The target is the 16S rRNA (guanine(966)-N(2))-methyltransferase RsmD from Eubacteriales.

Target sequence: MRVITGTAKGTKLIAVKGMHTRPTTDKVKEAIFSILSTRVLVDKVLDLFAGTGALGIEALSRGALSCVFVDNDRNSISVIKTNLEKTKLLNKGTVVQKDVFAYLDACKDKYDLVFMDPPYDKNFIQKSLSMLDINDIINEKGVIVCESSADDIIEDRYHHFQIYREYLYGGTKITVFYAKG

Starting minibinder sequence: SFEEDKEKIENNEEIYRRLEEIFEEFDPKDPDESFDQIHDLLGENGIEVPYLLLFWLIDKFYLQ

Predicted structure:
Amino acid sequence: MRVITGTAKGTKLIAVKGMHTRPTTDKVKEAIFSILSTRVLVDKVLDLFAGTGALGIEALSRGALSCVFVDNDRNSISVIKTNLEKTKLLNKGTVVQKDVFAYLDACKDKYDLVFMDPPYDKNFIQKSLSMLDINDIINEKGVIVCESSADDIIEDRYHHFQIYREYLYGGTKITVFYAKG
Amino acid sequence: SFEEDKEKIENNEEIYRRLEEIFEEFDPKDPDESFDQIHDLLGENGIEVPYLLLFWLIDKFYLQ
């Protein structure tokens, strides 16, 4: 996978063994990720279940001021750090080896953009969204981008944010939430 | 607001036509020029372009 645009455009990112694979030619996926490349309007990014860090790195490459990458897996942490070094974005990234739920429970910061691509398990999705809501972690005008199985039912029941739209491609669904004003 | 911005775009034939032209050449693998054009066009008409409006523009003019 290569960084699509920004200061690190074209830099090849290394992978984590067993990471999810997505078709790079999927029109919906490419369009959604291009949106996340909006210049200069995103200050703080949170990449939950970060894997390779590709999503957070793309945001940093395109002008985000900082990104926190959270993953419990030791191999993922090593890969994220290597990718931040390769892209020359290490000074803008904070890499946290921690259980995502423990991180969210203790989190006192707010974010403008949250990525989450948890293991396919409805409890992880529901729990993550609930904790983002209860702890009020999303800034005004903030966006959450959640990847899940196409068959998952994601309810629009949160206090601080609501669903904008679900996008389907292959067996995958991307659900975009935005902050309630 | 998001709803007001959508209405401005849908009811202004010149803005709508310009957006159609921009999205004809849109390449999600190299989107910077297109996004710059969108920000310039909408900014000239008093419309800020947050993430939510970009999702709607992509839905309307590219993904349909």

All structures and outcomes below are computational predictions, and none has been tested by experiment.

Round 1 applies P28N+K29Y+H39S to the starting design, the initial reference, and the variant ranks lower. The binder's loop residues Pro28 and Lys29 originally lie against the target's Glu30, with the lysine forming a salt bridge, while His39 in helix 3 only grazes the target's Thr38. Tyrosine cannot supply that positive charge, and asparagine is more flexible than proline. Either could matter, but the variant cannot be placed reliably on the target.

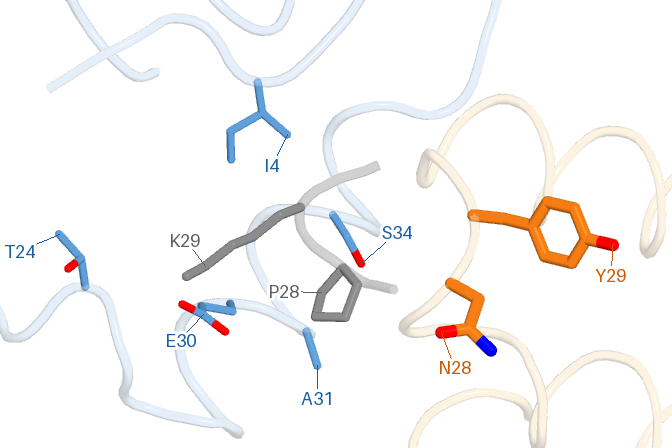
K29Y and P28N, overlaid on the reference pose near the target's Ile4, Glu30 and Ser34, with old side chains in gray, new ones in orange and target residues in blue. In every panel, a dashed line is a polar contact in that particular model; the text goes by what most predictions agree on, which may be fewer bonds.

In round 2, F55D causes the modelled interface to deteriorate. Phe55, in the binder's helix 4, reaches both a target helix (Ile32, Ile35) and the target's strands (Tyr164, Tyr167, Val176). No dependable pose emerges with aspartate. The likely reason is that it removes a large nonpolar surface and offers a charge that is costly to bury among these residues.

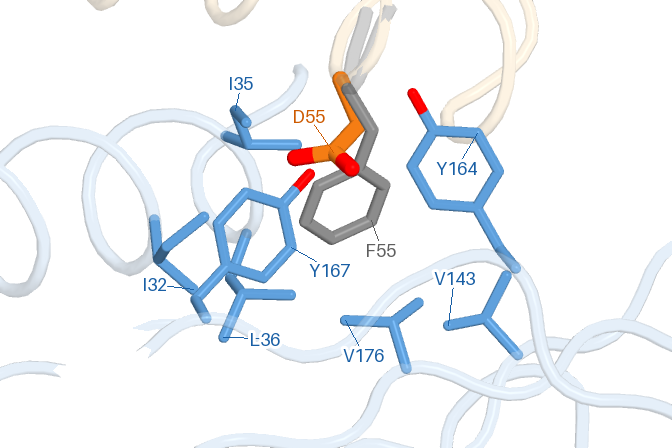
F55D, overlaid on the reference pose among the target's Ile32, Ile35, Tyr164, Tyr167 and Val176.

Round 3 combines D32E+L54N+Y62A, and the ranking is essentially unchanged. In the reference, Asp32 hydrogen-bonds to the target's Thr5, Leu54 rests on its Ile35 and Thr38, and Tyr62 meets its Lys27 and Ala31. The variant's placement is uncertain, so the tie is weak evidence that these contacts are dispensable. The starting design remains the reference.

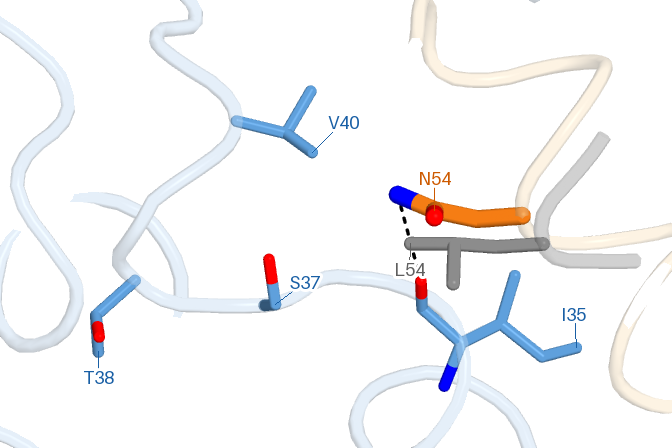
L54N beside the target's Ile35, Ser37 and Thr38.

With I15L+H39Y in round 4, the design ranks higher. Position 15, in the binder's helix 2, makes no consistent target contact before or after. At position 39, tyrosine turns the histidine's marginal touch into a hydrogen bond with the target's Thr38. The longer side chain is the more apparent explanation, although an indirect effect of Leu15 cannot be excluded. Both substitutions enter the reference.

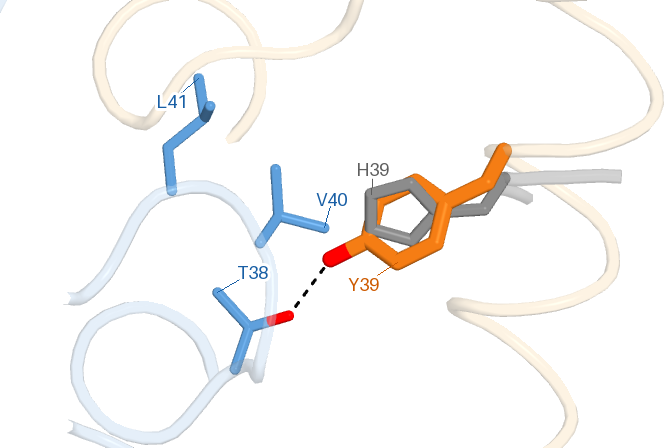
H39Y with the target's Thr38, Val40 and Leu41.

The pair D32S+L52M ranks lower in round 5. In the current reference, Asp32 of helix 3 forms a salt bridge with the target's Arg62, and Leu52 of helix 4 lies on its Tyr164 and Tyr178. Serine gives up the charge, and methionine replaces a branched side chain with a more flexible one. With no reliable pose, their effects cannot be separated, and both are dropped.

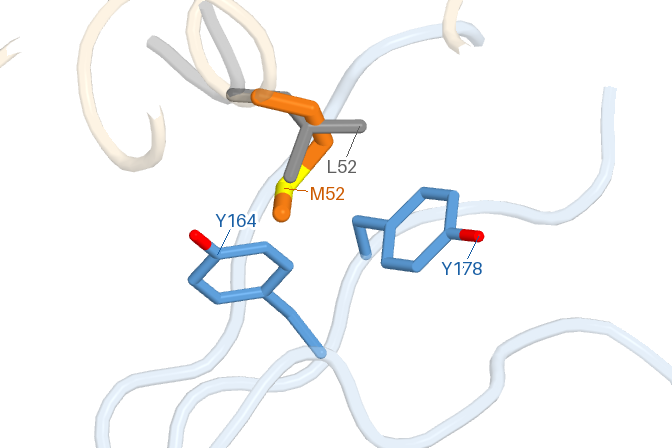
L52M next to the target's Tyr164 and Tyr178.

Round 6 makes the single substitution L52I, and the modelled interface improves. Isoleucine meets the same target residues, Tyr164 and Tyr178. Elsewhere, the binder's Phe2 in helix 1 gains contact with Tyr178, and its Tyr39 with the target's Arg39. Leucine and isoleucine are isomers, so the gain probably comes from shape: branching nearer the backbone may seat the binder better against the rings. Ile52 is carried forward.

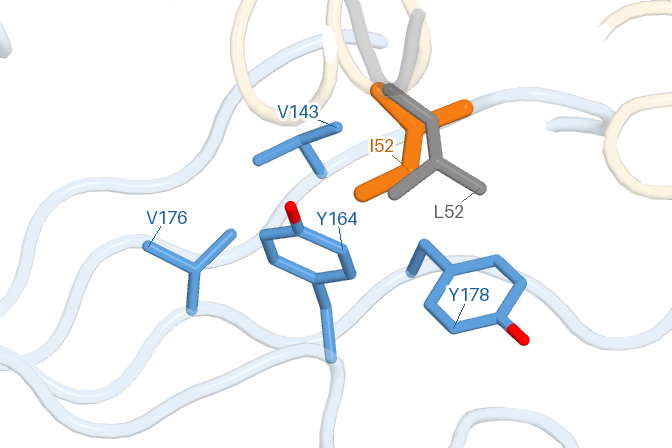
L52I with the target's Val143, Tyr164, Val176 and Tyr178.

In round 7, E3L+D36S+D59T ranks far lower. The binder's Glu3 has no regular partner on the target, but both aspartates do. Asp36 pairs with the target's Arg39, while Asp59 in helix 4 hydrogen-bonds to its Tyr164 and Tyr167 and forms a salt bridge with its Arg165. Neutral serine and threonine cannot reproduce those charge pairs, which plausibly explains why no clear binding arrangement is predicted.

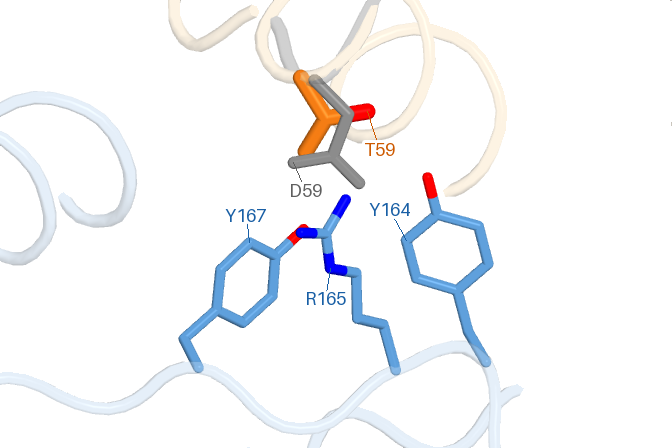
D59T, overlaid on the reference pose by the target's Tyr164, Arg165 and Tyr167.

Round 8 introduces Y51F+Y62F and ranks higher. Each substitution removes a hydroxyl from helix 4. Phe51 keeps the tyrosine's contacts with the target's Ile35, Val42 and Val143, trading Val40 and Leu113 for Ile32, and the binder's Phe55 now also reaches the target's Ala31. Phe62, by contrast, lets go of the target's Lys27 and Ala31, and neighboring Leu63 loses some contact too. A better fit of the plain ring in the nonpolar site around position 51 may outweigh these losses. The pair joins the reference.

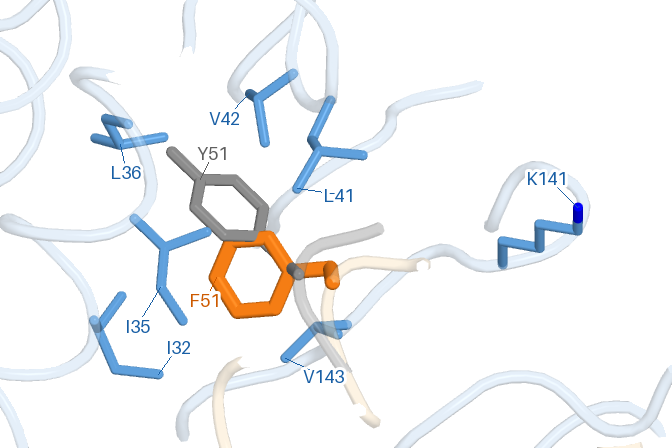
Y51F among the target's Ile32, Ile35, Val42 and Val143.

With F2Y+F62Y in round 9, the modelled interface deteriorates sharply. Tyr2 lies on the target's Tyr164 and Tyr178 just as Phe2 does, and Tyr62 recovers contact with its Lys27 and Ala31. Meanwhile the binder's Phe51 slips away from the target's Ile32, and Lys29 and Asp32 lose their contacts with its Ile4 and Ser37. Other contacts are gained, so the size of the drop is not readily explained, and neither hydroxyl can be singled out.

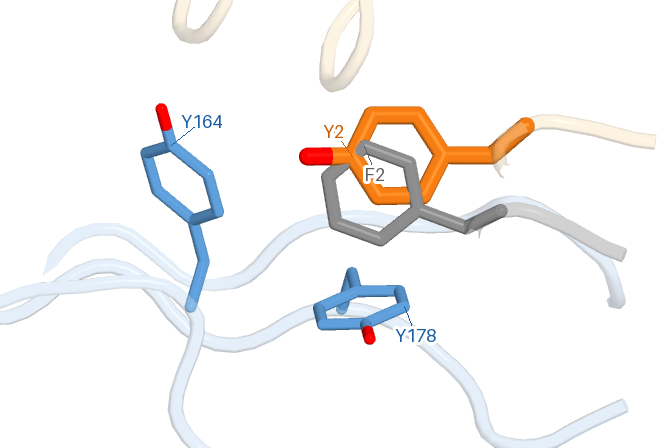
F2Y against the target's Tyr164 and Tyr178.

Round 10 brings K29L+D32K+Y39F, and the variant ranks higher. Tyr39, which by now only brushes the target, gives way to a phenylalanine that rests against the target's Thr38. The other substitutions reduce contact: Leu29 merely skims the target's Ile4 and Glu30, where the lysine sat closely, and Lys32 has no lasting partner in place of the aspartate's hydrogen bond to the target's Ser37. Phe39 offers the most visible gain, though this round does not isolate it. All three are kept.

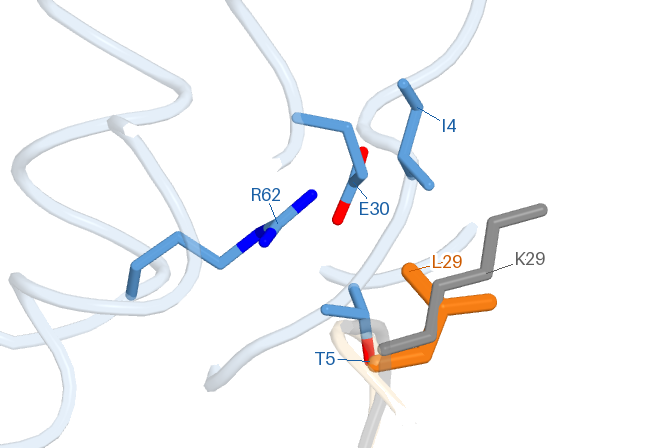
K29L near the target's Ile4, Thr5, Glu30 and Arg62.

In round 11, E48G+L54K+D59E ranks much lower and yields no trustworthy pose. The binder's Glu48, in a loop, originally just reaches the target's Lys141, and glycine removes that side chain. Lysine at 54 brings a charge to where leucine covers the target's Ile35. Glutamate at 59 retains the charge but is longer, which may misalign it with the target's Tyr164, Arg165 and Tyr167. Any of these could contribute.

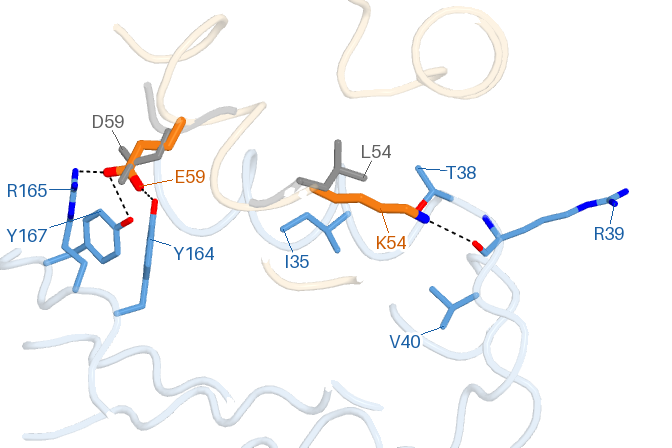
D59E and L54K with the target's Ile35, Thr38, Tyr164, Arg165 and Tyr167.

The modelled interface deteriorates markedly with F39N+I52V in round 12. Asn39 makes only glancing contact with the target's Thr38, while the smaller Val52 still touches its Tyr164 and Tyr178. The effects spread: the binder's Phe51 loses the target's Ile32, Phe55 loses its Val28 and Ala31, and Lys32 comes close to the like charge of its Arg39. Shrinking both side chains seems to shift the binder away from its snug fit.

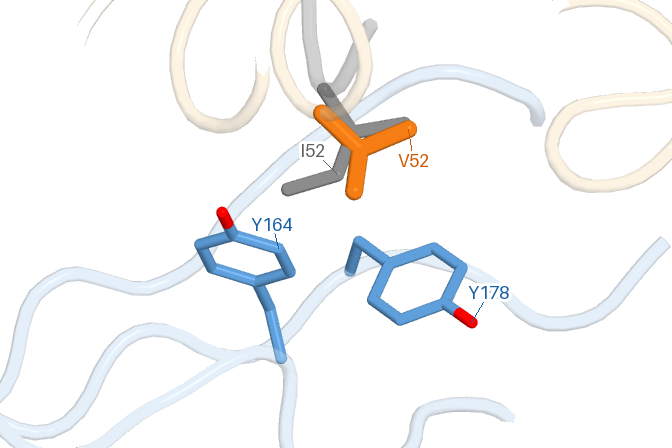
I52V beside the target's Tyr164 and Tyr178.

Round 13 substitutes F51Q+I58L, which ranks far lower. Leu58 preserves the isoleucine's contacts with the target's Ala31 and Ile35. Gln51 hydrogen-bonds to the backbone of Ile35 and still touches the target's Val42, but gives up the ring's packing with Ile32, Ile35 and Val143. The binder's Phe55 again withdraws from the target's Val28 and Ala31. Position 51 is the likelier cause, with a hydrogen bond apparently failing to repay the lost nonpolar contact.

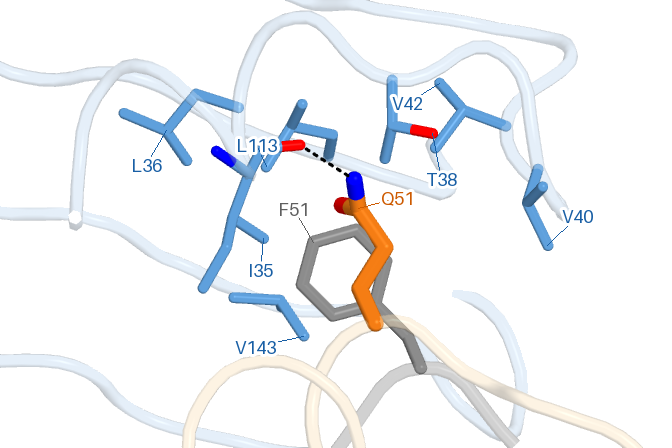
F51Q among the target's Ile35, Leu36, Val42 and Val143.

F39S alone, in round 14, ranks lower. The phenylalanine's contact with the target's Thr38 disappears, and serine only grazes its Arg39. This isolates a contribution from binder position 39 and suggests that it needs a side chain large enough to reach the target. That reading fits the earlier gains that included tyrosine or phenylalanine here, and the losses that included serine or asparagine.

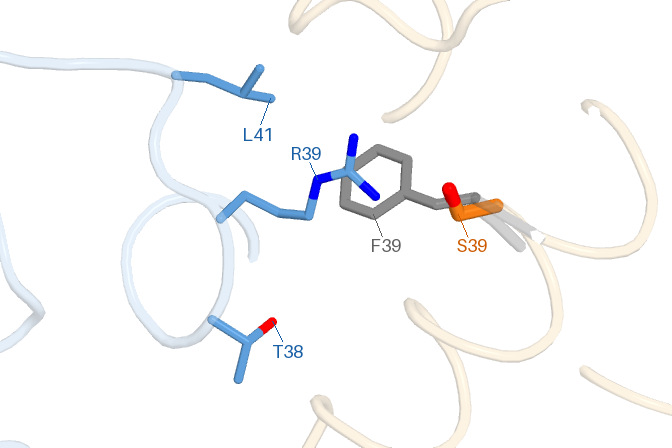
F39S near the target's Thr38, Arg39 and Leu41.

In round 15, L29D+I52F+L63F makes the modelled interface deteriorate severely, leaving the pose unresolved. Aspartate at 29 would bring a negative charge near the target's Glu30. Phenylalanine at 52 may crowd the target's Tyr164 and Tyr178, where isoleucine already fits, and another ring replaces Leu63 against its Lys27. Repulsion and excess bulk are both plausible, but remain untested separately.

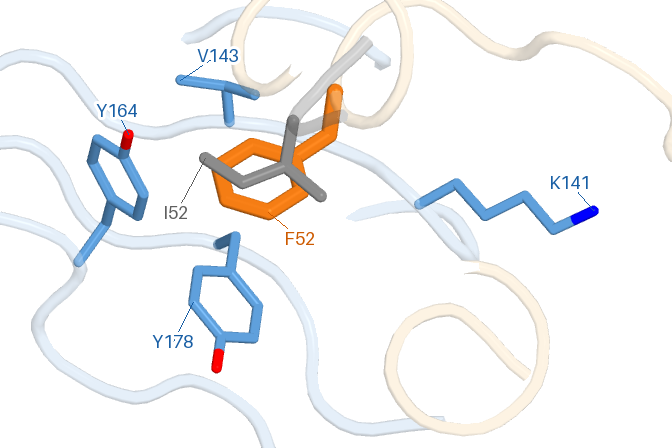
I52F, with the target's Lys141, Val143, Tyr164 and Tyr178.

Round 16 restores the starting residue with F51Y, and the design ranks much lower. Tyr51 hydrogen-bonds to the target backbone at Leu36 and Thr38 and keeps contact with Ile35, Val42 and Val143, but no longer reaches Ile32. The binder's Phe55 also loses the target's Val28 and Ala31. The only chemical difference is a hydroxyl, which appears to hold the ring in a less favorable position. This supports a role for Phe51 in the gain of round 8.

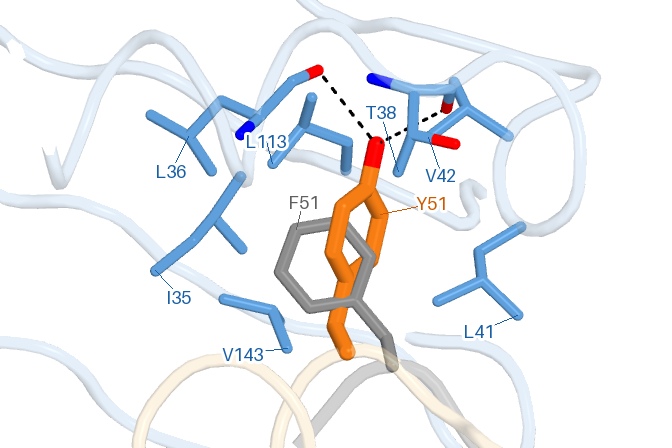
F51Y with the target's Ile35, Leu36, Thr38, Val42 and Val143.

A steep fall in rank follows E48M in round 17. The binder's Glu48 has only slight contact with the target's Lys141, and methionine has no persistent contact at all. Yet Phe51 again loses the target's Ile32, and Phe55 its Val28 and Ala31. The local contacts do not explain so large an effect. The glutamate may help through longer-range attraction or by supporting the loop before helix 4.

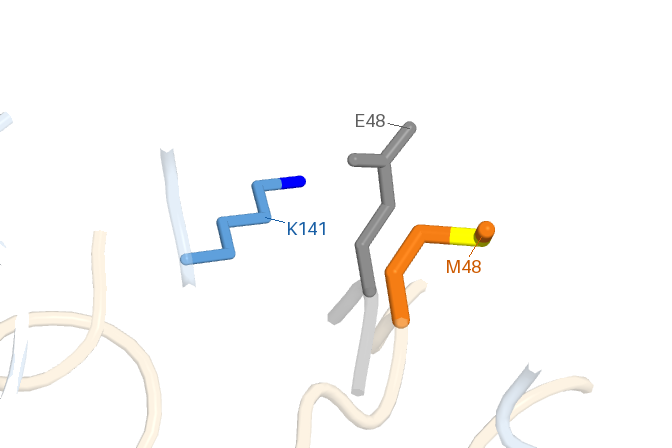
E48M near the target's Lys141.

Round 18 pairs P50M+I58F and ranks far lower, with no well-defined placement on the target. The binder's Pro50 lightly touches the target's Leu41 and Lys141 and may stiffen the approach to helix 4. Ile58 fits against the target's Ala31 and Ile35, where a phenyl ring could be too bulky. Either change might disturb the helix that carries most of the interface.

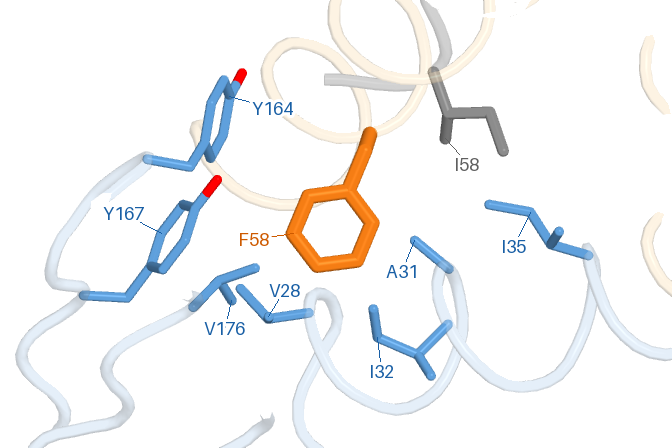
I58F, overlaid on the reference pose near the target's Val28, Ala31, Ile32 and Ile35.

The best design overall is the reference established in round 10, carrying I15L+K29L+D32K+H39F+Y51F+L52I+Y62F relative to the start. It ranks far higher than the starting design, and its interface is predicted with confidence.

Final sequence: SFEEDKEKIENNEELYRRLEEIFEEFDPLDPKESFDQIFDLLGENGIEVPFILLFWLIDKFFLQ

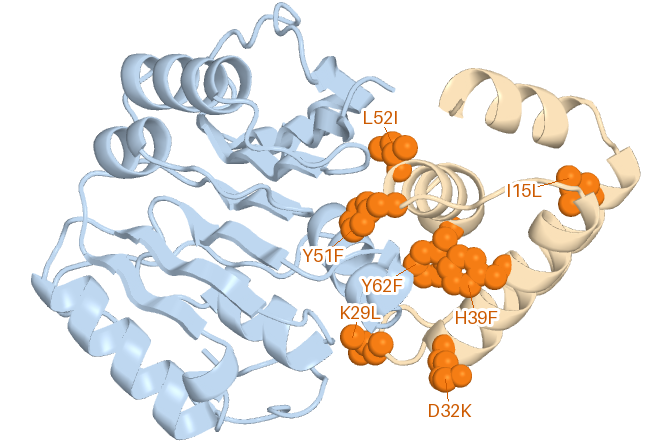
The whole final complex, with the target in pale blue, the binder in pale orange and side chains that differ from the start as orange spheres.

For this target, the predictions favor a binder helix that lays nonpolar side chains between the target helix bearing Val28, Ala31, Ile32 and Ile35 and the strands bearing Val143, Tyr164, Tyr167, Val176 and Tyr178. Phenylalanines at binder positions 51 and 55 form the center, and the reach of Phe55 to the target's Val28 and Ala31 is repeatedly lost in lower-ranking variants. Isoleucine is preferred to leucine at 52, where it shares the target's Tyr164 and Tyr178 with Phe2. Leu54 and Ile58 cover the target's Ile35, and Asp59 supplies a short acidic side chain for its Tyr164, Arg165 and Tyr167, although these binder positions were changed only in combination with others. From helix 3, Phe35 adds nonpolar contact, and a large aromatic residue is favored at 39, against the target's Thr38. Glu48 is worth retaining despite its slight contact.

The predictions disfavor a charge at 55, a polar group at 51 even when it forms hydrogen bonds, and a small polar residue at 39. On weaker evidence from combined substitutions, they also argue against bulky rings at 52 and 58 and against altering the length or charge of Asp59.